# Editing a minibinder against a MarR family protein

The target is a MarR family protein from Parasphingorhabdus.

Target sequence: MGDLIIMTKRNDKEAASLARFARMLISDRRKREELFPPLLFSDPAWDMLLDLFAAEAEGKKISITSLSIASAAPQSTAQRWIDTLVEKKLIRREPDPVDKRRIYVRLSNSGYQNMRDYLGELTQQWHGYAAQSPGQNS

Starting binder sequence: MKKKNVLYALSELLDMIVAIAFARNVDADEEFKKAKDEVYEFLRKVSKADDKVDAEEVIEFYEKLSNSVDDEQLQRAVELVKNRVKEVDEKE

Backbone model:
């Protein structure tokens, strides 16, 4: 019987930095919603994943209700996306041990790693990029 | 150019602008806010197109945006996305 659990680190310096970046992306998307009709650029799954990624490093627990609000989509659409993300194993539900009527949501290990890789790639190209030479070909 | 490729490139540029601001700790900078506003204005125009967007209009937008900012990393991000969308368009 195999009990080995492999977990990606979620609390190191890079995770904290990327959580701040995720919060900046969230803020930018809220501004986008002010400039356009809400559904024109709707991406509820992406908004949920960003919110959960930032919350993880911040030590915050996100309820299903809070995640639905973070999606910026109508309630029924948000609920369908939560179900889909659970079915795809990108997020998972966790009951509140104190109040069993409350359900929290967090990233699965694969969901977290995918978000970390994507956000890390976006930021890393600008941290190390500035070093280079005028006059270098191409 | 296919509308979907132009929309994706503009969204990528928005993410890059935020990433540069993050790396530089300049998230409240007026220039970065203006750059995002210009991308949003062009996004609005592109969203109204049917299936394709005039390639020259797209390239002119990126060149105008690059000329309207002084920040070198912003200029490089705009050039990078401009070149990527041109390459995608030429291969399709």
């Amino acid at each position: 019987m195999g009990d080995l659990i492999i977990m990606t680190k979620r609390n190191d310096k890079e995770a904290a930095s990327l959580a701040r970046f995720a919060r900046m992306l969230i803020s930018d998307r809220r501004k986008r919603e002010e400039l356009f009709p809400p559904l024109l650029f709707s991406d509820p799954a992406w908004d949920m994943l960003l919110d959960l990624f930032a919350a993880e490093a911040e030590g915050k627990k996100i309820s299903i209700t809070s995640l639905s609000i973070a999606s910026a989509a109508p309630q029924s659409t948000a609920q369908r996306w939560i179900d889909t993300l659970v079915e795809k194993k990108l997020i998972r539900r966790e009951p509140d041990p104190v109040d069993k009527r409350r359900i929290y949501v967090r990233l699965s290990n694969s969901g977290y790693q995918n978000m970390r890789d994507y956000l890390g790639e976006l930021t890393q190209q600008w941290h190390g990029y500035a070093a280079q030479s005028p006059g270098q070909n191409s | 150019m296919k509308k979907k490729n132009v929309l994706y490139a503009l969204s990528e540029l928005l993410d890059m602008i935020v990433a540069i601001a993050f790396a530089r700790n300049v998230d409240a900078d007026e220039e970065f806010k203006k750059a995002k506003d210009e991308v949003y204005e062009f996004l609005r125009k592109v969203s109204k197109a049917d299936d394709k967007v005039d390639a020259e209009e797209v390239i002119e937008f990126y060149e105008k945006l690059s000329n309207s900012v002084d920040d070198e990393q912003l200029q490089r991000a705009v050039e990078l996305v401009k070149n990527r969308v041109k390459e995608v368009d030429e291969k399709e």

All structures and effects on binding described here are computed, not measured.

1. What happens when the binder's first helix receives I20→T? The edit is predicted to destabilize the complex. I20 rests against the target's W126, whereas the smaller, more polar threonine only grazes it. The large tryptophan ring probably needs more nonpolar surface from this neighbor, and I20 stays.

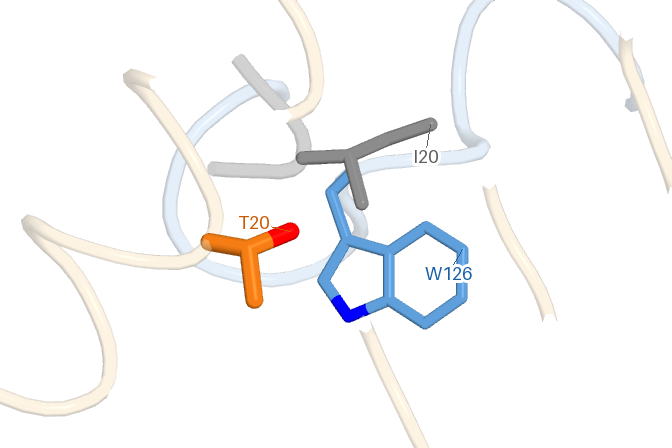
The I20→T edit beside target W126, with the old side chain in gray, the new one in orange and target residues in blue. These views use one predicted model apiece and draw its polar contacts as dashes; the discussion ignores those that don't recur across predictions.

2. What about A77→S, in the binder's fourth helix? This is also predicted to destabilize the complex. A77 lies against target W126, but serine cannot be placed with confidence, so its contacts are unknown. One plausible reading is that a hydroxyl is unwelcome so near the ring. Alanine is kept.

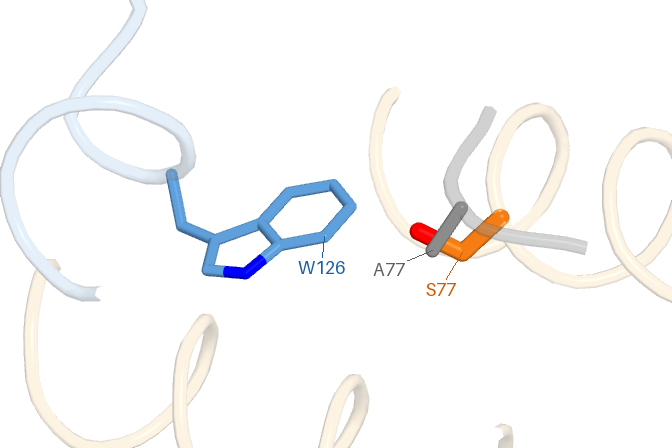
The A77→S edit with target W126.

3. How does reversing a charge in the binder's second helix, K36→E, play out? The predicted stability of the complex is essentially unchanged. K36 forms a salt bridge with target D28, while glutamate puts a like charge beside it, and binder D15 now sits close to D28 too. These contacts suggest a penalty, so they do not explain the result. K36 remains.

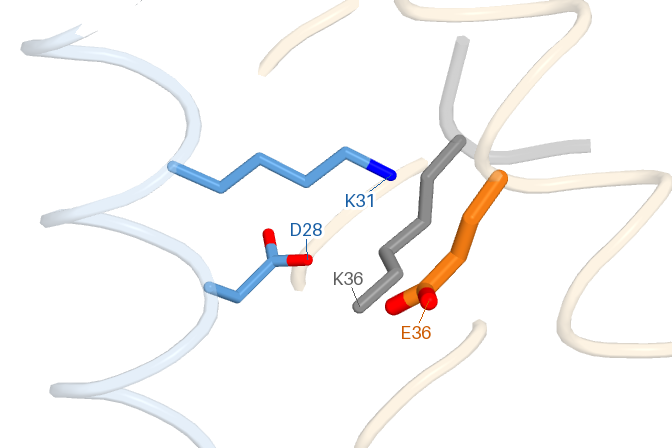
The K36→E edit with target D28 and K31.

4. What follows from Y40→T, in the same helix? A large destabilization of the complex is predicted. Y40 hydrogen-bonds to the backbone of target D28 and lies against R32, L35 and F36. Threonine has no reliable modelled position, but it is probably too short to span that patch as a tyrosine ring does. The edit is dropped.

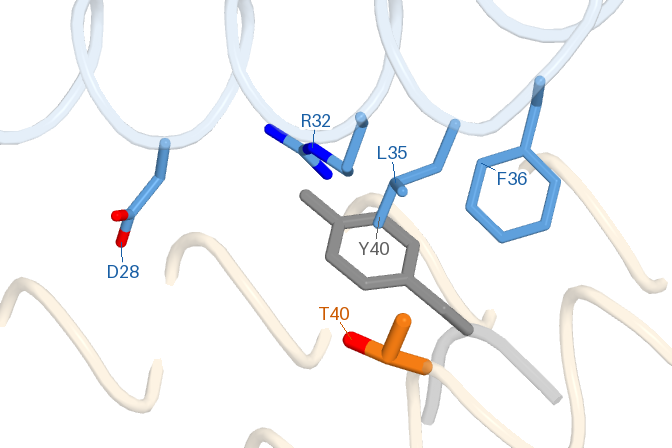
The Y40→T edit with target D28, R32, L35 and F36.

5. Does shortening an amide side chain in the fourth helix, Q73→N, make a difference? It is predicted to stabilize the complex. Both residues hydrogen-bond to the backbone of target W126, but asparagine also nestles against that residue. Being one carbon shorter may allow a closer fit without sacrificing the bond. This becomes the best design so far.

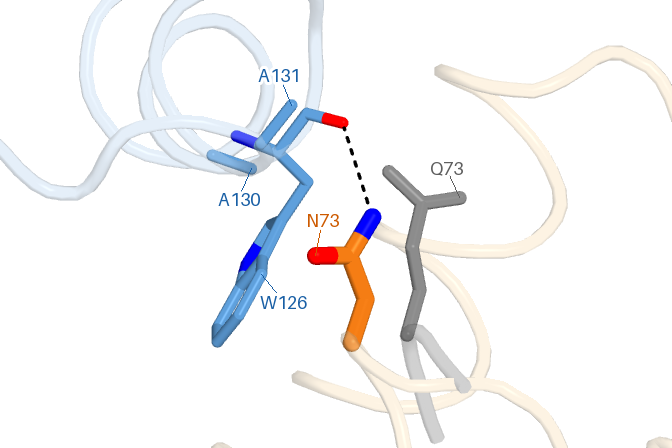
The Q73→N edit with target W126, A130 and A131.

6. What do L14→E and F22→S do together in the first helix? The pair is predicted to destabilize the complex severely. L14 lies along target R32, and F22 touches S17, R20, F21, M24 and T123. Neither replacement can be positioned confidently. Removing so much nonpolar surface is a likely cause, though the blame cannot be divided between the edits. Both are discarded.

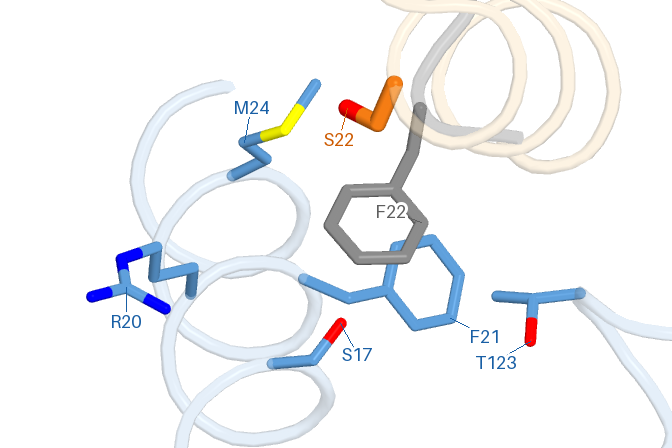
The F22→S edit with target S17, R20, F21, M24 and T123, the variant laid onto the earlier design's pose.

7. How does the first helix respond to A23→V? The prediction is a more stable complex. Alanine touches target W126 and H127, and valine keeps both while also reaching T123. Its two extra methyl groups appear to fill available space at the interface. V23 joins N73 in the best design so far.

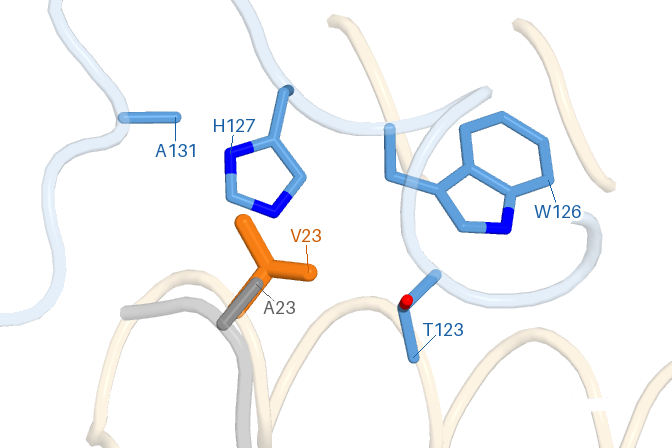
The A23→V edit with target T123, W126, H127 and A131.

8. What comes of adding two acids to the first helix, S11→D and R24→E? Together they are predicted to stabilize the complex. S11 only brushes target R32 and F41, whereas D11 forms salt bridges with R29 and R32, makes a backbone hydrogen bond with R32 and settles against F41. Binder position 24 has no lasting target contact either way, and binder Y40 loses its hydrogen bond to D28. Pairing an acid with two arginines is the likelier source of the gain, but neither edit is tested alone. Both enter the best design so far.

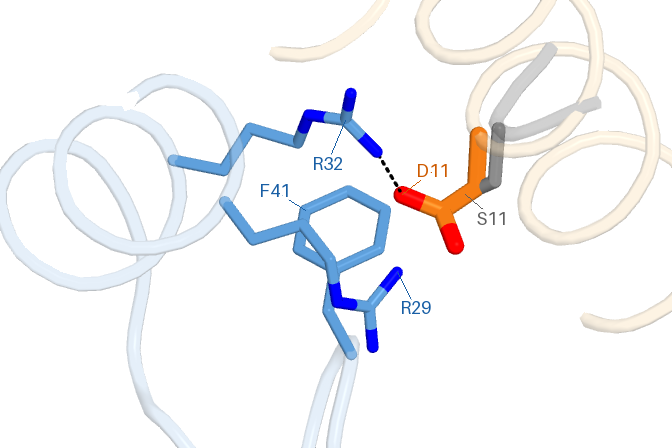
The S11→D edit with target R29, R32 and F41.

9. What is the effect of F22→M on the binder's first helix? It is predicted to destabilize the complex greatly. Methionine still meets target F21, M24 and T123, but gives up phenylalanine's contacts with S17 and R20. A flexible nonpolar chain seems unable to cover the same surface as a flat ring, so F22 is retained.

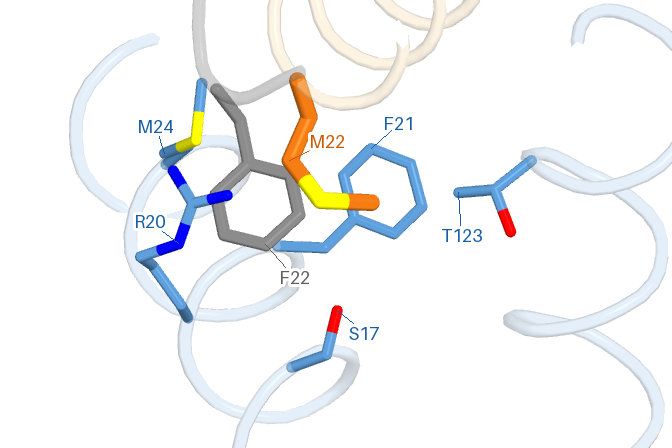
The F22→M edit with target S17, R20, F21, M24 and T123.

10. How does the second helix fare with both K36→H and R44→L? The complex is predicted to be much less stable. Histidine trades the salt bridge to target D28 for a hydrogen bond and close contact. Leucine touches target F36 just as arginine does, and binder D11 loses touch with F41. Since design 3 tolerates losing the salt bridge, that loss alone is a doubtful explanation. Either edit could be responsible, and neither is kept.

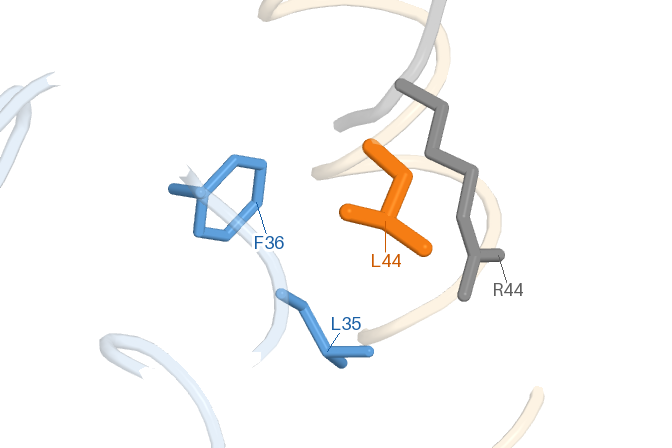
The R44→L edit with target L35 and F36.

11. What does M16→Q bring to the first helix? Predicted stability stays about level. Methionine leans on target W126, and glutamine preserves that contact while adding hydrogen bonds to Q125 and W126. The new bonds may merely repay the cost of drawing a polar group out of water. The best design so far keeps M16.

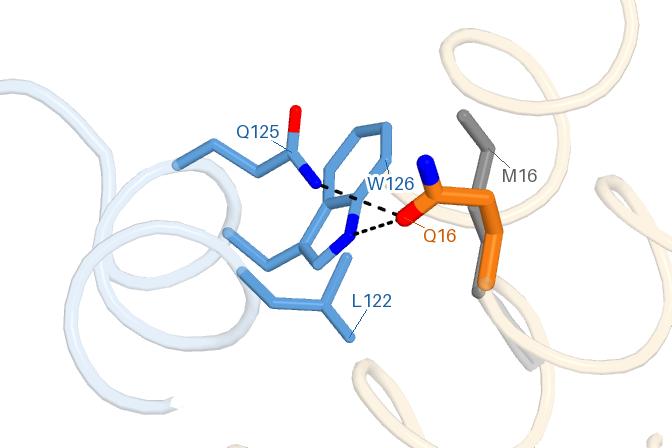
The M16→Q edit with target L122, Q125 and W126.

12. What does A77→V do in the fourth helix? Here the complex is predicted to be strongly destabilized. Valine touches target W126 as alanine does, but binder M16 loses contact with W126, N73 loses its hydrogen bond to that residue's backbone, and V23 parts from H127. Binder D27 gains a contact with target M24. The added bulk probably disturbs the fit around the tryptophan, which, with the serine result, points to a spot for something both small and nonpolar. A77 stays.

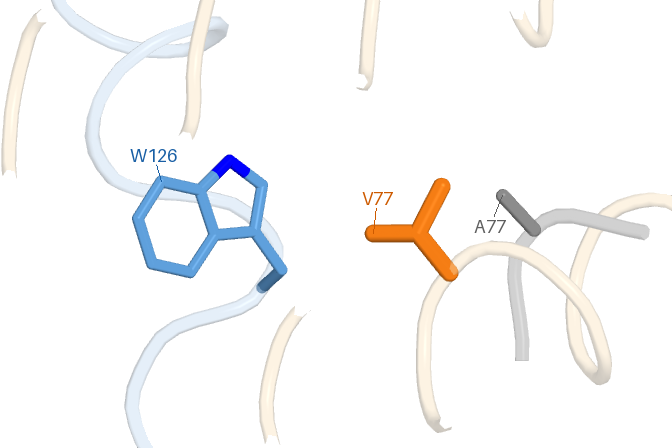
The A77→V edit with target W126.

13. What if a charge in the first helix is neutralized by D15→Q? No appreciable change in stability is predicted. D15 touches target L25 and forms a salt bridge with R32. Glutamine contacts L122 instead, and binder Y40 regains a hydrogen bond to D28. The gains and losses may cancel, and D15 is left in place.

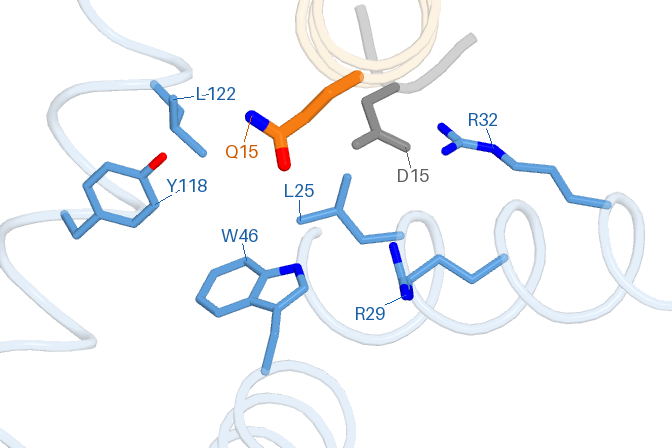
The D15→Q edit with target L25, R29, R32, W46, Y118 and L122.

14. How do V18→I in the first helix and V39→I in the second affect things? The complex is predicted to be about as stable as before. I18 meets the same target residues as V18, namely F21, M24, L25 and D28, while binder position 39 makes no consistent target contact with either side chain. Binder Y40 again recovers its hydrogen bond to D28. The extra carbons find no new partners, which may explain the flat result, and both valines remain.

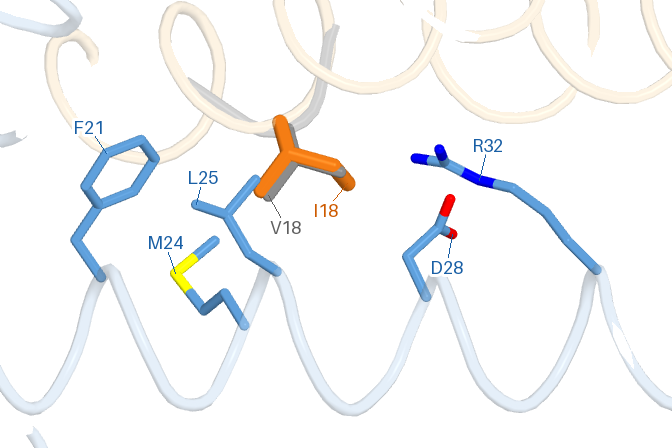
The V18→I edit with target F21, M24, L25, D28 and R32.

15. How does F22→L compare with the best design so far? It is predicted to destabilize the complex sharply. Like methionine, leucine holds on to target F21, M24 and T123 but misses S17 and R20. Binder A19 picks up T123, while V18 loses D28. Nonpolar character alone again seems insufficient without the ring's reach, and the edit is set aside.

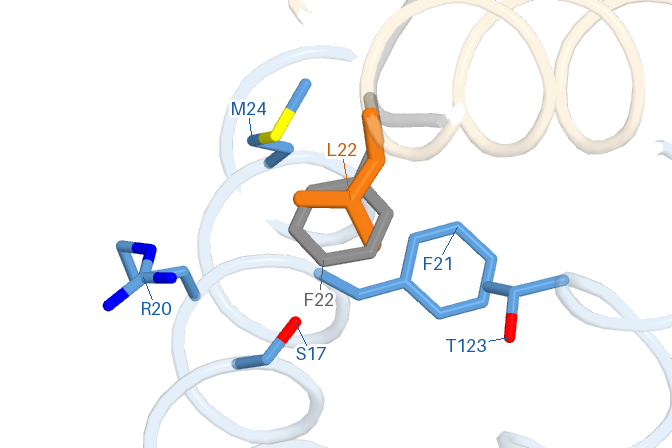
The F22→L edit with target S17, R20, F21, M24 and T123.

16. What results from N73→W in the fourth helix? The predicted destabilization is large. Tryptophan lies against target W126 and Y129, but lacks asparagine's hydrogen bond to the W126 backbone. Both amides tried here make that bond, so its loss, perhaps together with the bulk of the ring, likely outweighs the added contact. N73 is kept.

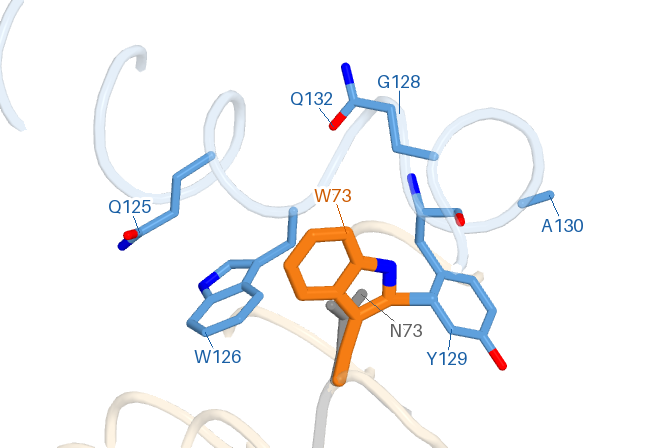
The N73→W edit with target Q125, W126, G128, Y129, A130 and Q132, the old binder laid onto the new pose.

17. What about a larger aromatic side chain in the first helix, F22→W? This is predicted to destabilize the complex, though less than methionine or leucine does. Tryptophan keeps target R20, F21, M24 and T123 but loses S17, and binder V18 comes away from F21. A ring seems to suit the site, yet this one may be big enough to displace its neighbors. F22 stays.

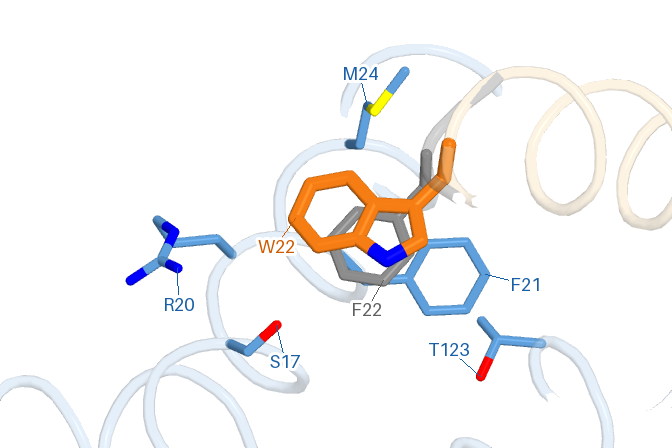
The F22→W edit with target S17, R20, F21, M24 and T123.

18. What happens with K36→Y in the second helix? The complex is predicted to lose a great deal of stability. In place of the salt bridge, tyrosine hydrogen-bonds to target D28 and presses against D28 and K31. Binder D15 comes near the like-charged D28, and binder S47 takes over from R44 in touching target F36. Because glutamate is tolerated here in an earlier design, ring bulk is a more plausible cause than lost charge, a reading that also fits the histidine design. K36 is retained.

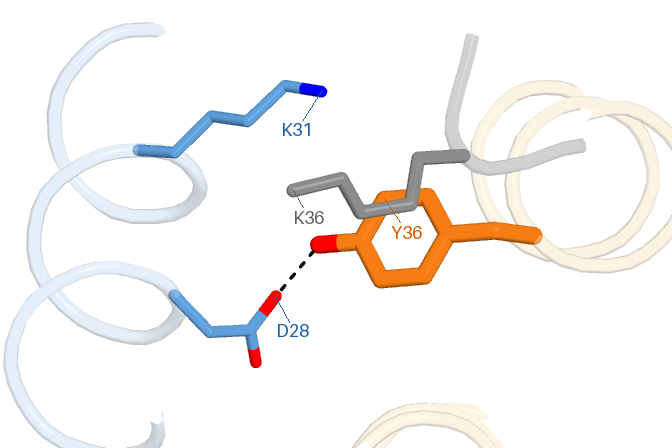
The K36→Y edit with target D28 and K31.

The best design overall is design 8, which carries S11→D, A23→V, R24→E and Q73→N. It is predicted to form a far more stable complex than the starting binder, and its interface is modelled with confidence.

Final binder sequence: MKKKNVLYALDELLDMIVAIAFVENVDADEEFKKAKDEVYEFLRKVSKADDKVDAEEVIEFYEKLSNSVDDENLQRAVELVKNRVKEVDEKE

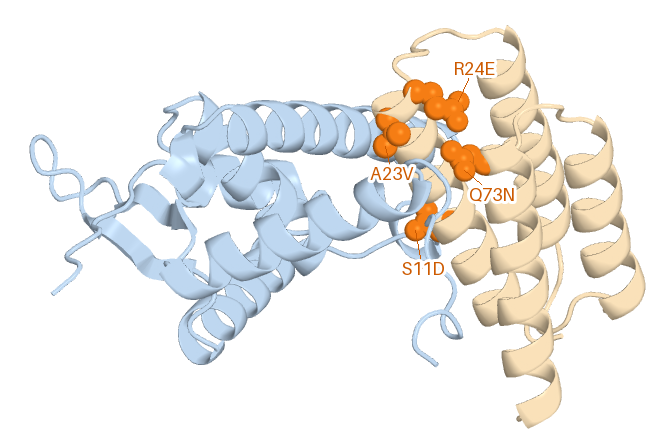
The whole final complex, with the target in pale blue, the binder in pale orange and the side chains that differ from the start as orange spheres.

So what does this target want from a binder? The predictions favor phenylalanine at binder position 22, spread across target S17, R20, F21, M24 and T123, over methionine, leucine or tryptophan. Around target W126 they favor closely fitted side chains on the binder: isoleucine at 20, valine at 23, alanine at 77 and, at 73, a short amide that bonds to the target's backbone. At binder position 40, beside target L35, they prefer tyrosine to threonine. They also favor an acid at binder position 11, facing target R29 and R32, although that evidence comes paired with R24→E.

Binder positions 15, 16 and 18 appear more forgiving, and position 36 accepts lysine or glutamate. The predictions argue against bulky rings at 36 and 73, small polar side chains at 20 and 40, and either a hydroxyl or extra bulk at 77.